# Shaping a minibinder for a DUF523 protein

An arginine on a target loop stands out at this site, offering a positive charge, a long side chain to lie against and a backbone available for hydrogen bonding. Nonpolar residues on helices and strands make up much of the remaining surface. The target is a DUF523 domain-containing protein from Candidatus Cloacimonadota, possibly just one domain of it. All structures and verdicts here come from computation, with predicted interface scores standing in for measured affinities.

Target sequence: MKEIILVSACLLGLRCCYNECNNTDQLILDLRKKCILIPVCPEQLGGMQTPRPPSFFIKGDGSQTLEGIDNLINDRNENVSSHFRKGSEEALKICRLFNIKTAILKDKSPSCGTHQIYLKEKLTKGMGVTATILKFNGIRVMSENDIRRPDERKN

Starting binder, 67 residues: GRSYEIFEENYKIYEEAYDQLEEDIEEEGGTPEDRKALEAFEELFAAQLSPEDREYYKEYRRRRRRR

Computed backbone of the complex, before any changes:
């Protein structure tokens, strides 16, 4: 049986980002030759609409969110932290259902960021809510850039 | 408002993943656990739908007459 990998749905072409765009990544699509890729949008799983106002952290990162701190707001000043927690919990359930050991997640996202997130308007080292819950539950979390050679990485 | 065409584009991405999973399960002789995973995959897709998209999904299924 091919390895099953969780992938941020926007990397596979799904129009699920806050602005109803995708982040289609051909290198990741090519992994379908070797692996079964399960598309997930944790923000949609958490009940958020598409399109929706963009969200960002007002302090810390996804680890604080999972500790119960309501540190995510959108640009209409609405607190959306519970949606991000819900989505992260659902993503973890999916990983357990399919015995997933690896997730490839869209960096810089408040749900899926693996190395960076937005703290207010500033791109900052940190992890998104879903990336954090998966990593702390033993799943290998990678970004779209982690699968690339250094000279091919996207900004 | 999201159009039916955008919903259909998104659904095809999930459908391709489902088809790959189903094909791989059939090649390995399919266990009861594998069949439950296929059923759960449709629930996963449905769980990501807004109320508006759920109506599009019902229409999509009617057009395809799935068995």
């Amino acid at each position: 049986m091919k390895e099953i990998i969780l992938v941020s749905a926007c990397l596979l072409g799904l129009r699920c980002c806050y602005n109803e765009c995708n982040n289609t990544d051909q290198l990741i699509l090519d992994l379908r030759k070797k692996c079964i890729l399960i598309p997930v949008c944790p923000e949609q799983l958490g009940g958020m609409q598409t399109p929706r106002p963009p969200s960002f952290f007002i302090k810390g990162d996804g680890s604080q969110t999972l500790e119960g701190i309501d540190n995510l707001i959108n640009d209409r000043n609405e607190n959306v932290s519970s949606h991000f927690r819900k989505g992260s919990e659902e993503a973890l359930k999916i990983c357990r259902l399919f015995n997933i050991k690896t997730a490839i997640l869209k960096d810089k996202s408040p749900s899926c960021g693996t190395h960076q997130i937005y703290l207010k308007e500033k791109l900052t080292k940190g992890m998104g809510v879903t990336a954090t819950i998966l990593k702390f539950n033993g799943i290998r979390v990678m970004s779209e850039n982690d699968i690339r050679r250094p000279d091919e990485r996207k900004n | 408002g999201r159009s039916y065409e955008i919903f259909e584009e998104n659904y095809k991405i999930y459908e391709e993943a489902y088809d790959q999973l189903e094909e791989d399960i059939e090649e390995e002789g399919g266990t009861p656990e594998d069949r439950k995973a296929l059923e759960a995959f449709e629930e996963l897709f449905a769980a990501q739908l807004s109320p508006e998209d759920r109506e599009y999904y019902k229409e999509y299924r009617r057009r395809r007459r799935r068995r």

Every replacement is in the binder, and each mutant is compared with the template, the best design so far.

## p.Tyr14Glu, p.Gln20Val, p.Leu21Ile and p.Leu44Phe

This mutant is predicted to bind far more weakly. In the template, helix 1 rests Tyr14 on target Leu14 and Pro39, and Leu21 on target Ile36 and Phe98. Gln20 only grazes the surface, while Leu44 in helix 2 meets target Ile94. The mutant cannot be placed reliably. A charge beside nonpolar residues or altered packing could be responsible, but no single replacement can be blamed.

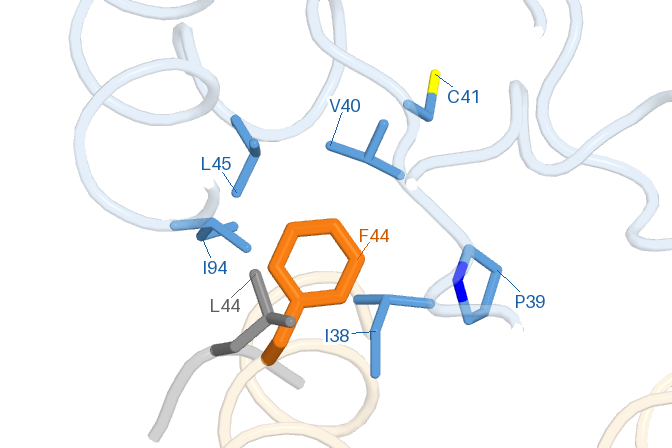
The p.Leu44Phe replacement near target Val40, Leu45 and Ile94, with the old side chain gray, the new one orange and target residues blue. Dashes in these pictures mark polar contacts in a single prediction; the description keeps to bonds found in a majority of the models.

## p.Ala40Asn

With asparagine at position 40, predicted affinity is about the same. This helix 2 residue lies against target Leu97 before and after, which suggests room for more than a methyl group. We keep the template.

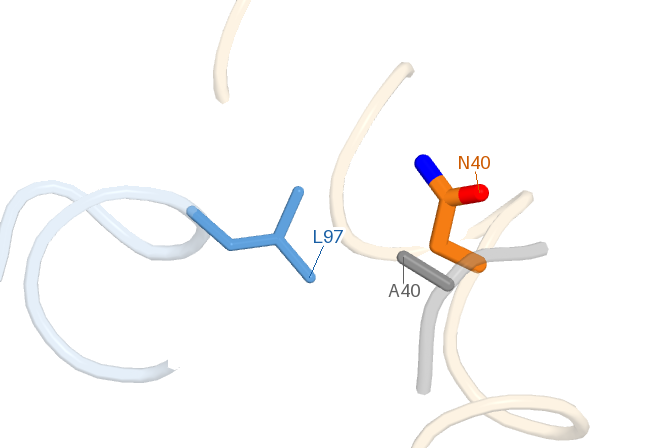
The p.Ala40Asn replacement beside target Leu97.

## p.Arg2Gln, p.Glu9Asp, p.Gln20Met and p.Gln48His

Together these give a predicted loss. Binder position 2 loosens its contact with target Glu20, although Asp9 preserves the salt bridge to target Arg15 and Met20 settles on target Ile36. In helix 2, Gln48 hydrogen-bonds to the backbone of target Cys41; His48 bonds to that of Leu45 instead and touches Glu90. Either surrendered contact may matter.

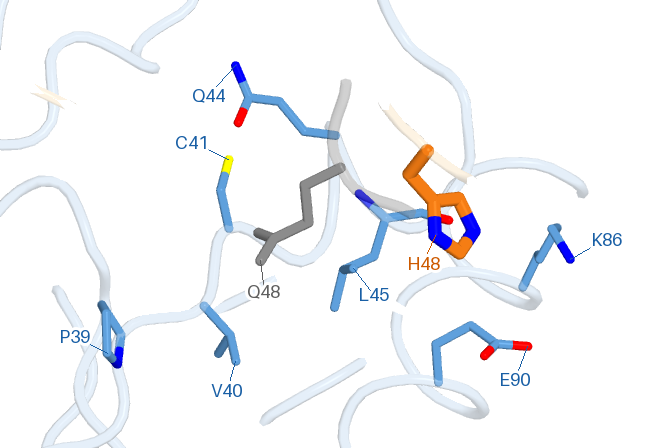
The p.Gln48His replacement among target Cys41, Leu45 and Glu90.

## p.Arg2Trp, p.Ile6Pro, p.Asn10Ser and p.Glu16Leu

By the score, this combination is greatly inferior. The original residues line helix 1: Arg2 meets target Glu20, Ile6 lies on target Arg15, Asn10 hydrogen-bonds to that arginine's backbone, and Glu16 pairs with target Arg32. No dependable binding arrangement emerges for the mutant. Proline disrupts helices and serine has less reach than asparagine, so several explanations are plausible.

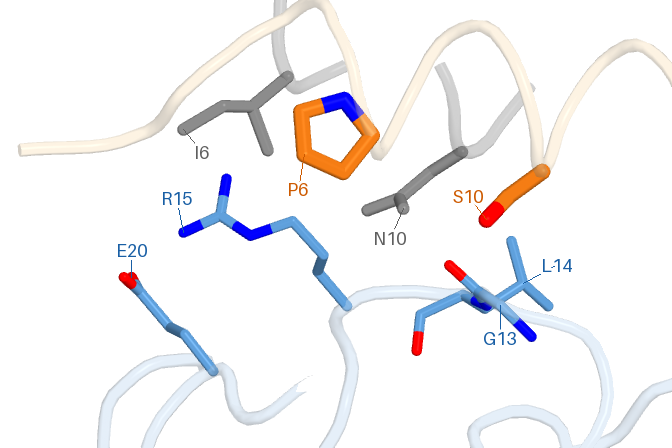
The p.Asn10Ser and p.Ile6Pro replacements near target Leu14, Arg15 and Glu20.

## p.Ile6Arg, p.Glu9Thr, p.Ala17Pro and p.Asp34Val

These replacements are predicted to be very harmful. Binder Ile6 and Glu9 both engage target Arg15 in the template, whereas Ala17 and Asp34 make little or no contact. The mutant's position is uncertain, but its sequence suggests problems: a positive charge near Arg15, no acid at position 9, and a proline in the middle of helix 1.

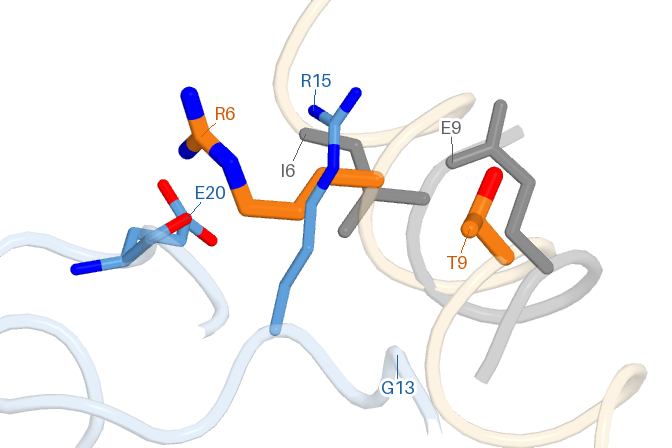
The p.Ile6Arg and p.Glu9Thr replacements near target Arg15 and Glu20, with the mutant overlaid on the earlier design's pose.

## p.Ile13Thr

Predicted affinity is lower with threonine at position 13. The helix 1 isoleucine covers target Leu12, Gly13, Leu14 and Pro39, and without it the modelled complex becomes unreliable. Threonine is smaller and polar, so it probably covers this greasy patch poorly.

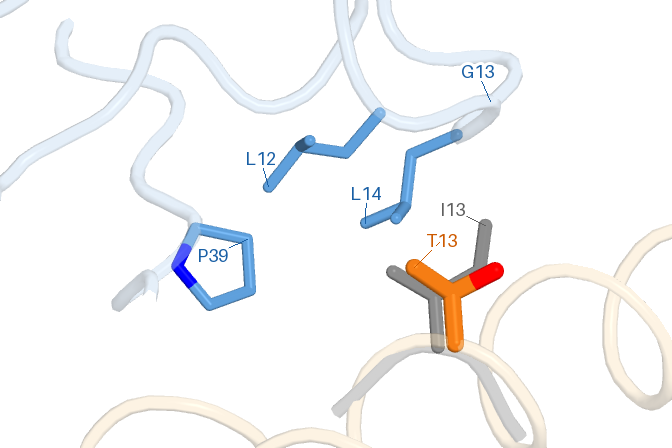
The p.Ile13Thr replacement facing target Leu12, Gly13, Leu14 and Pro39.

## p.Ala17Phe

Phenylalanine at position 17 brings a large predicted gain. The helix 1 alanine hardly reaches the target, whereas the ring nestles among target Leu12, Arg32, Leu37 and Pro39, apparently filling a vacant, mostly nonpolar pocket.

The neighbours adjust too. Binder Gln20 gains a hydrogen bond to the backbone of target Arg32, and binder Phe41 and Leu44 reach target Pro39 and Val40, respectively. Binder Ile13 gives up target Leu12, and binder Leu21 leaves target Phe98. This mutant becomes the template.

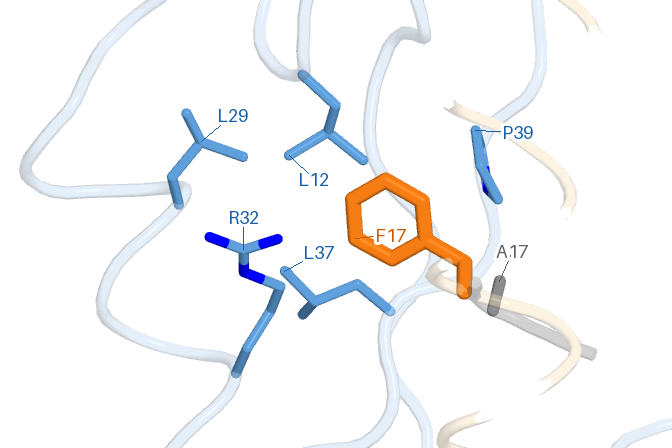
The p.Ala17Phe replacement among target Leu12, Leu29, Arg32, Leu37 and Pro39.

## p.Phe17Tyr, p.Ala40Lys, p.Phe41Tyr and p.Leu44Val

The resulting binder is predicted to bind more weakly. Tyr17 and Tyr41 hydrogen-bond to the backbones of target Leu12 and Leu37, respectively, but both lose target Pro39. Lys40 and Tyr41 lack their predecessors' contact with target Phe98, and the shorter Val44 keeps only target Ile94. Binder Gln20 also releases target Arg32. The new hydrogen bonds seem not to repay these combined losses.

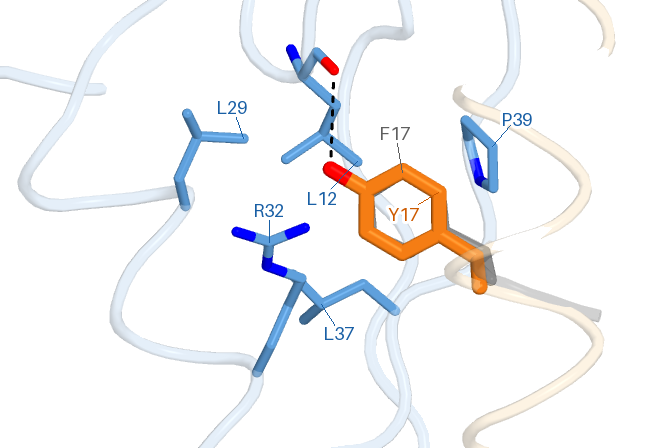
The p.Phe17Tyr replacement beside target Leu12, Arg32, Leu37 and Pro39.

## p.Asp34Tyr

Tyrosine at position 34 causes a large predicted loss. The helix 2 aspartate just brushes target Met1, while the ring lies against Met1 and Ile4. Despite small packing gains elsewhere, binder Asp24 loses target Met1 and its hydrogen bond to the backbone of target Lys2, and binder Gln20 stops packing against target Arg32. The ring may displace useful neighbours, though the contacts hardly explain so large a drop.

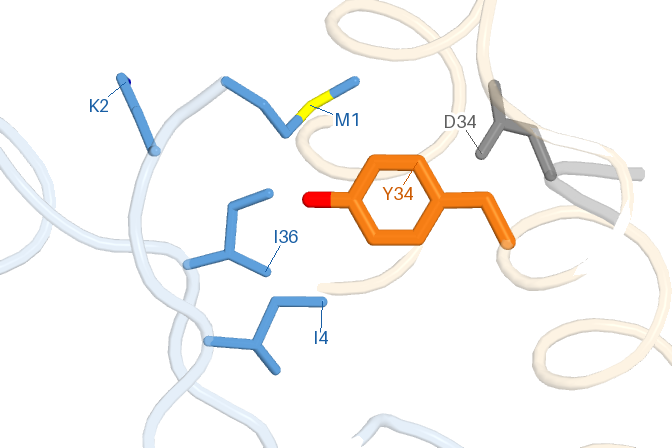
The p.Asp34Tyr replacement near target Met1, Lys2 and Ile4.

## p.Tyr14Met

Methionine at position 14 is inferior by the score. It retains the tyrosine's contact with target Pro39 and adds target Leu14, so lost packing is no explanation. Binder Arg2 now approaches the like-charged target Arg15, but the cause remains unclear.

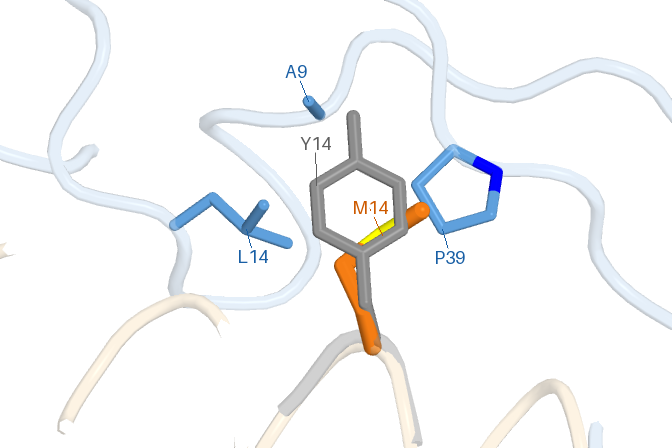
The p.Tyr14Met replacement beside target Leu14 and Pro39.

## p.Ile6Leu

Leucine at position 6 is predicted to be harmless. Like isoleucine, it lies along target Arg15, and it also touches target Glu20. Either nonpolar shape seems to serve, and the template stands.

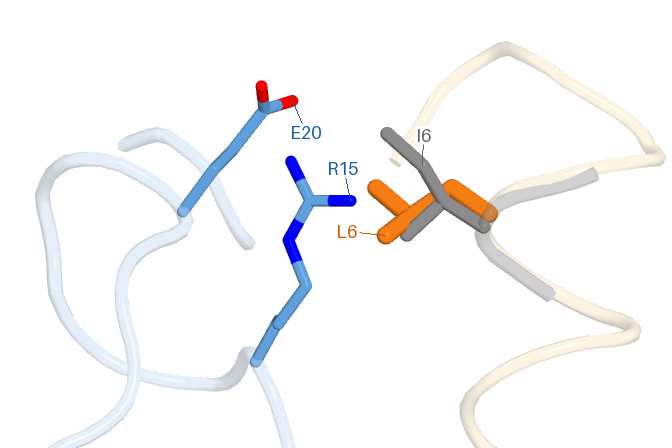
The p.Ile6Leu replacement beside target Arg15 and Glu20.

## p.Ala37Leu

With leucine at position 37, the binder is predicted to bind more tightly. The partner of this helix 2 residue remains target Phe98, but the larger side chain probably covers more of its ring. We carry the replacement forward.

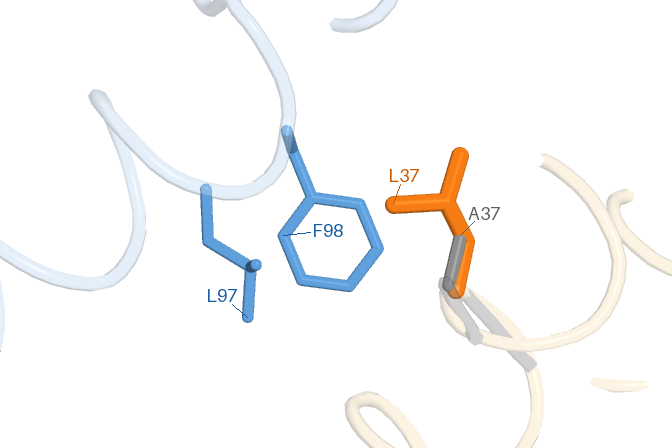
The p.Ala37Leu replacement next to target Leu97 and Phe98.

## p.Tyr14Arg, p.Gln20Asp, p.Ala40Leu and p.Ser50Asn

Predicted affinity is higher for this set. Binder Asp20 trades glutamine's packing and its hydrogen bonds to the backbones of target Arg32 and Cys35 for a salt bridge with Arg32. Leu40 offers more nonpolar surface to target Leu97 and Phe98. In a binder loop, Asn50 touches target Gln49 and hydrogen-bonds to the backbone of target Thr50, where serine had no lasting contact.

Binder Phe17 also reaches target Leu29. On the other hand, Arg14 gives up most of tyrosine's packing, and binder Phe41 leaves target Phe98. The credit cannot be divided, and the whole set enters the template.

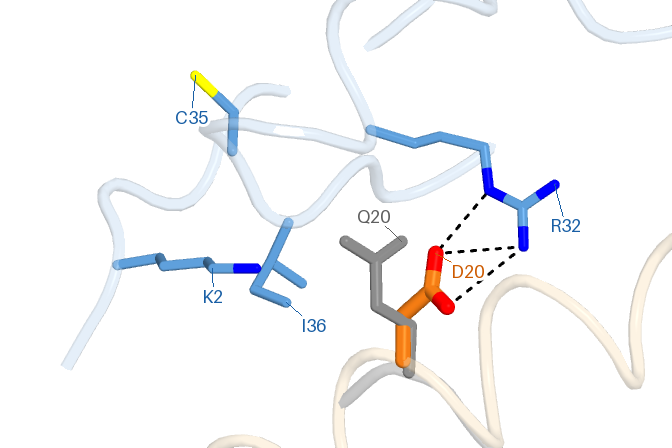
The p.Gln20Asp replacement near target Arg32, Cys35 and Ile36.

## p.Asp24Ser

Serine at position 24 leaves predicted affinity essentially unchanged. This helix 1 residue stops packing against target Lys2 but keeps the hydrogen bond to its backbone, along with target Met1 and Ile36. The charge appears dispensable, although the template retains aspartate.

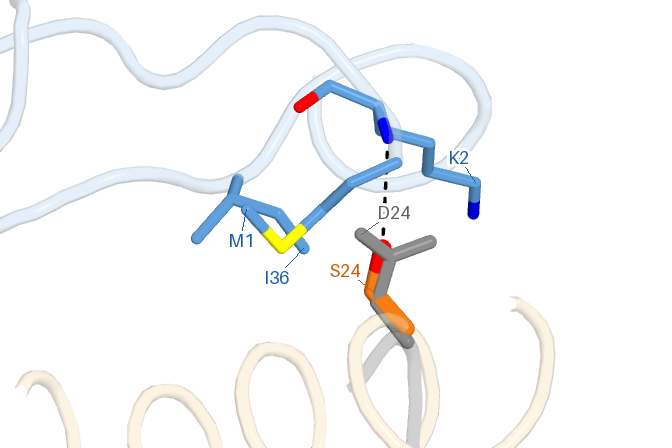
The p.Asp24Ser replacement beside target Met1, Lys2 and Ile36.

## p.Thr31Ser

Serine and threonine at position 31 are equivalent by the score. Neither makes a persistent target contact from this binder loop, which fits the neutral result. Threonine stays.

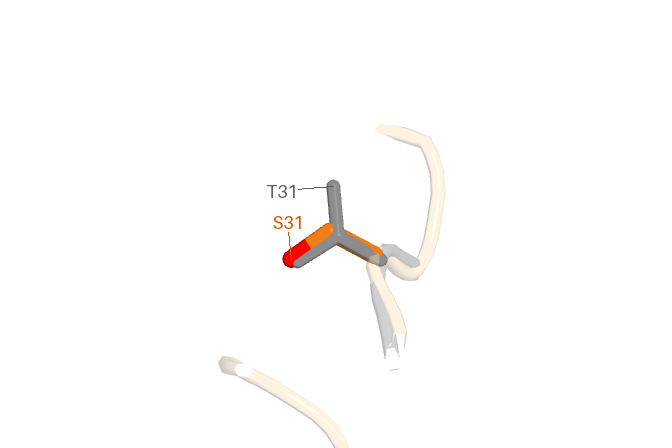
The p.Thr31Ser replacement, with no target residue near enough to draw.

## p.Gln48Val

Valine at position 48 is predicted to be harmful. It still touches target Gln44 and Leu45, but its side chain cannot hydrogen-bond to the backbone of target Cys41. Binder Asn50 also loses target Gln49 and Thr50, and binder Phe17 loses target Leu29. The earlier His48 mutant lacked the Cys41 bond too, supporting the inference that glutamine anchors this end.

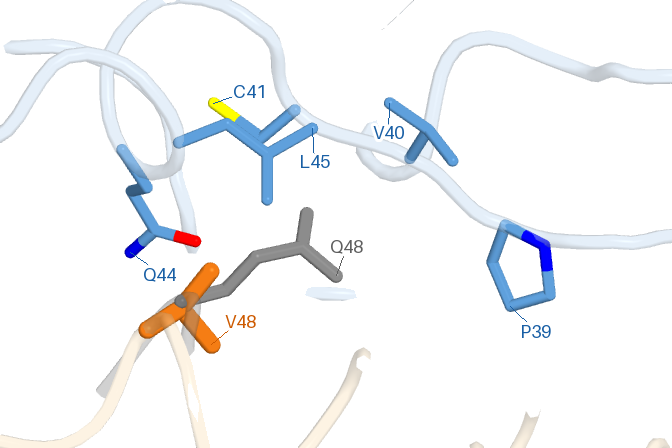
The p.Gln48Val replacement near target Cys41, Gln44 and Leu45.

## p.Glu16Ala

Alanine at position 16 produces no appreciable predicted gain or loss. The glutamate's salt bridge and backbone hydrogen bond to target Arg32 give way to a glancing contact. Binder Asp20 may already satisfy that arginine. The template is unchanged.

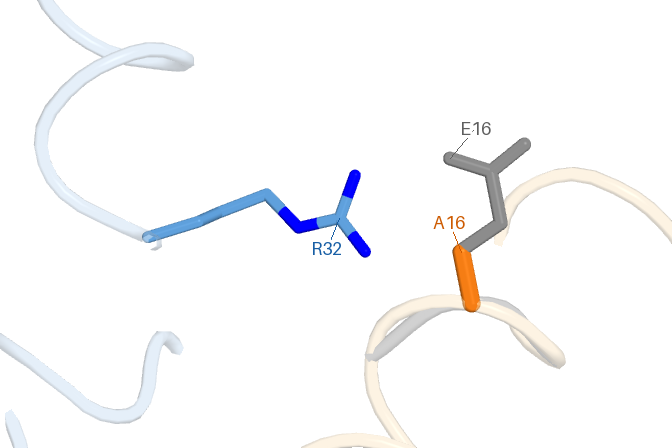
The p.Glu16Ala replacement beside target Arg32.

## What the target asks of a binder

The best design carries p.Tyr14Arg, p.Ala17Phe, p.Gln20Asp, p.Ala37Leu, p.Ala40Leu and p.Ser50Asn. Its interface is modelled with confidence, and it is predicted to bind far more tightly than the starting binder.

Final sequence: GRSYEIFEENYKIREEFYDDLEEDIEEEGGTPEDRKLLELFEELFAAQLNPEDREYYKEYRRRRRRR

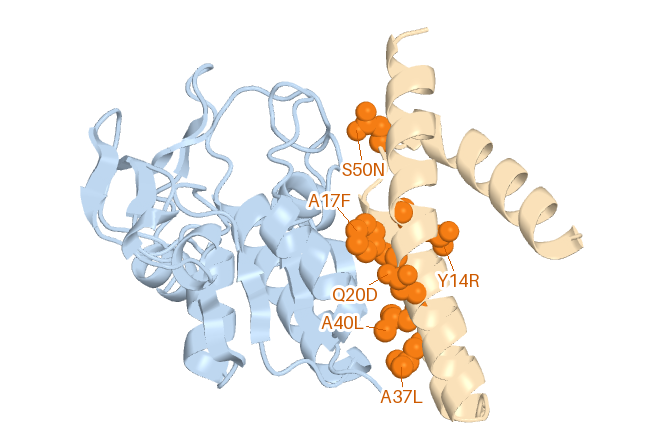
The final complex, with the target pale blue, the binder pale orange and side chains that differ from the start as orange spheres.

The predictions favor well-fitted nonpolar side chains above all: binder Phe17 in the pocket formed by target Leu12, Leu29, Arg32, Leu37 and Pro39, binder Ile13 over target Gly13 and Leu14, and binder Leu37 against target Phe98. Binder Leu21, Leu40, Phe41 and Leu44 extend this surface, though none is tested alone.

Among polar contacts, they favor binder Gln48 bonding to the backbone of target Cys41. The final model also pairs binder Glu9 and Asn10 with target Arg15, Asp20 with target Arg32, and Asn50 with target Thr50, but their separate contributions are unknown. Binder positions 6, 16, 24 and 31 tolerate the single replacements tried.

The predictions argue against a small polar residue at binder position 13, methionine at 14, tyrosine at 34 and valine at 48. Prolines in helix 1 are also suspect, although they appear only alongside other replacements.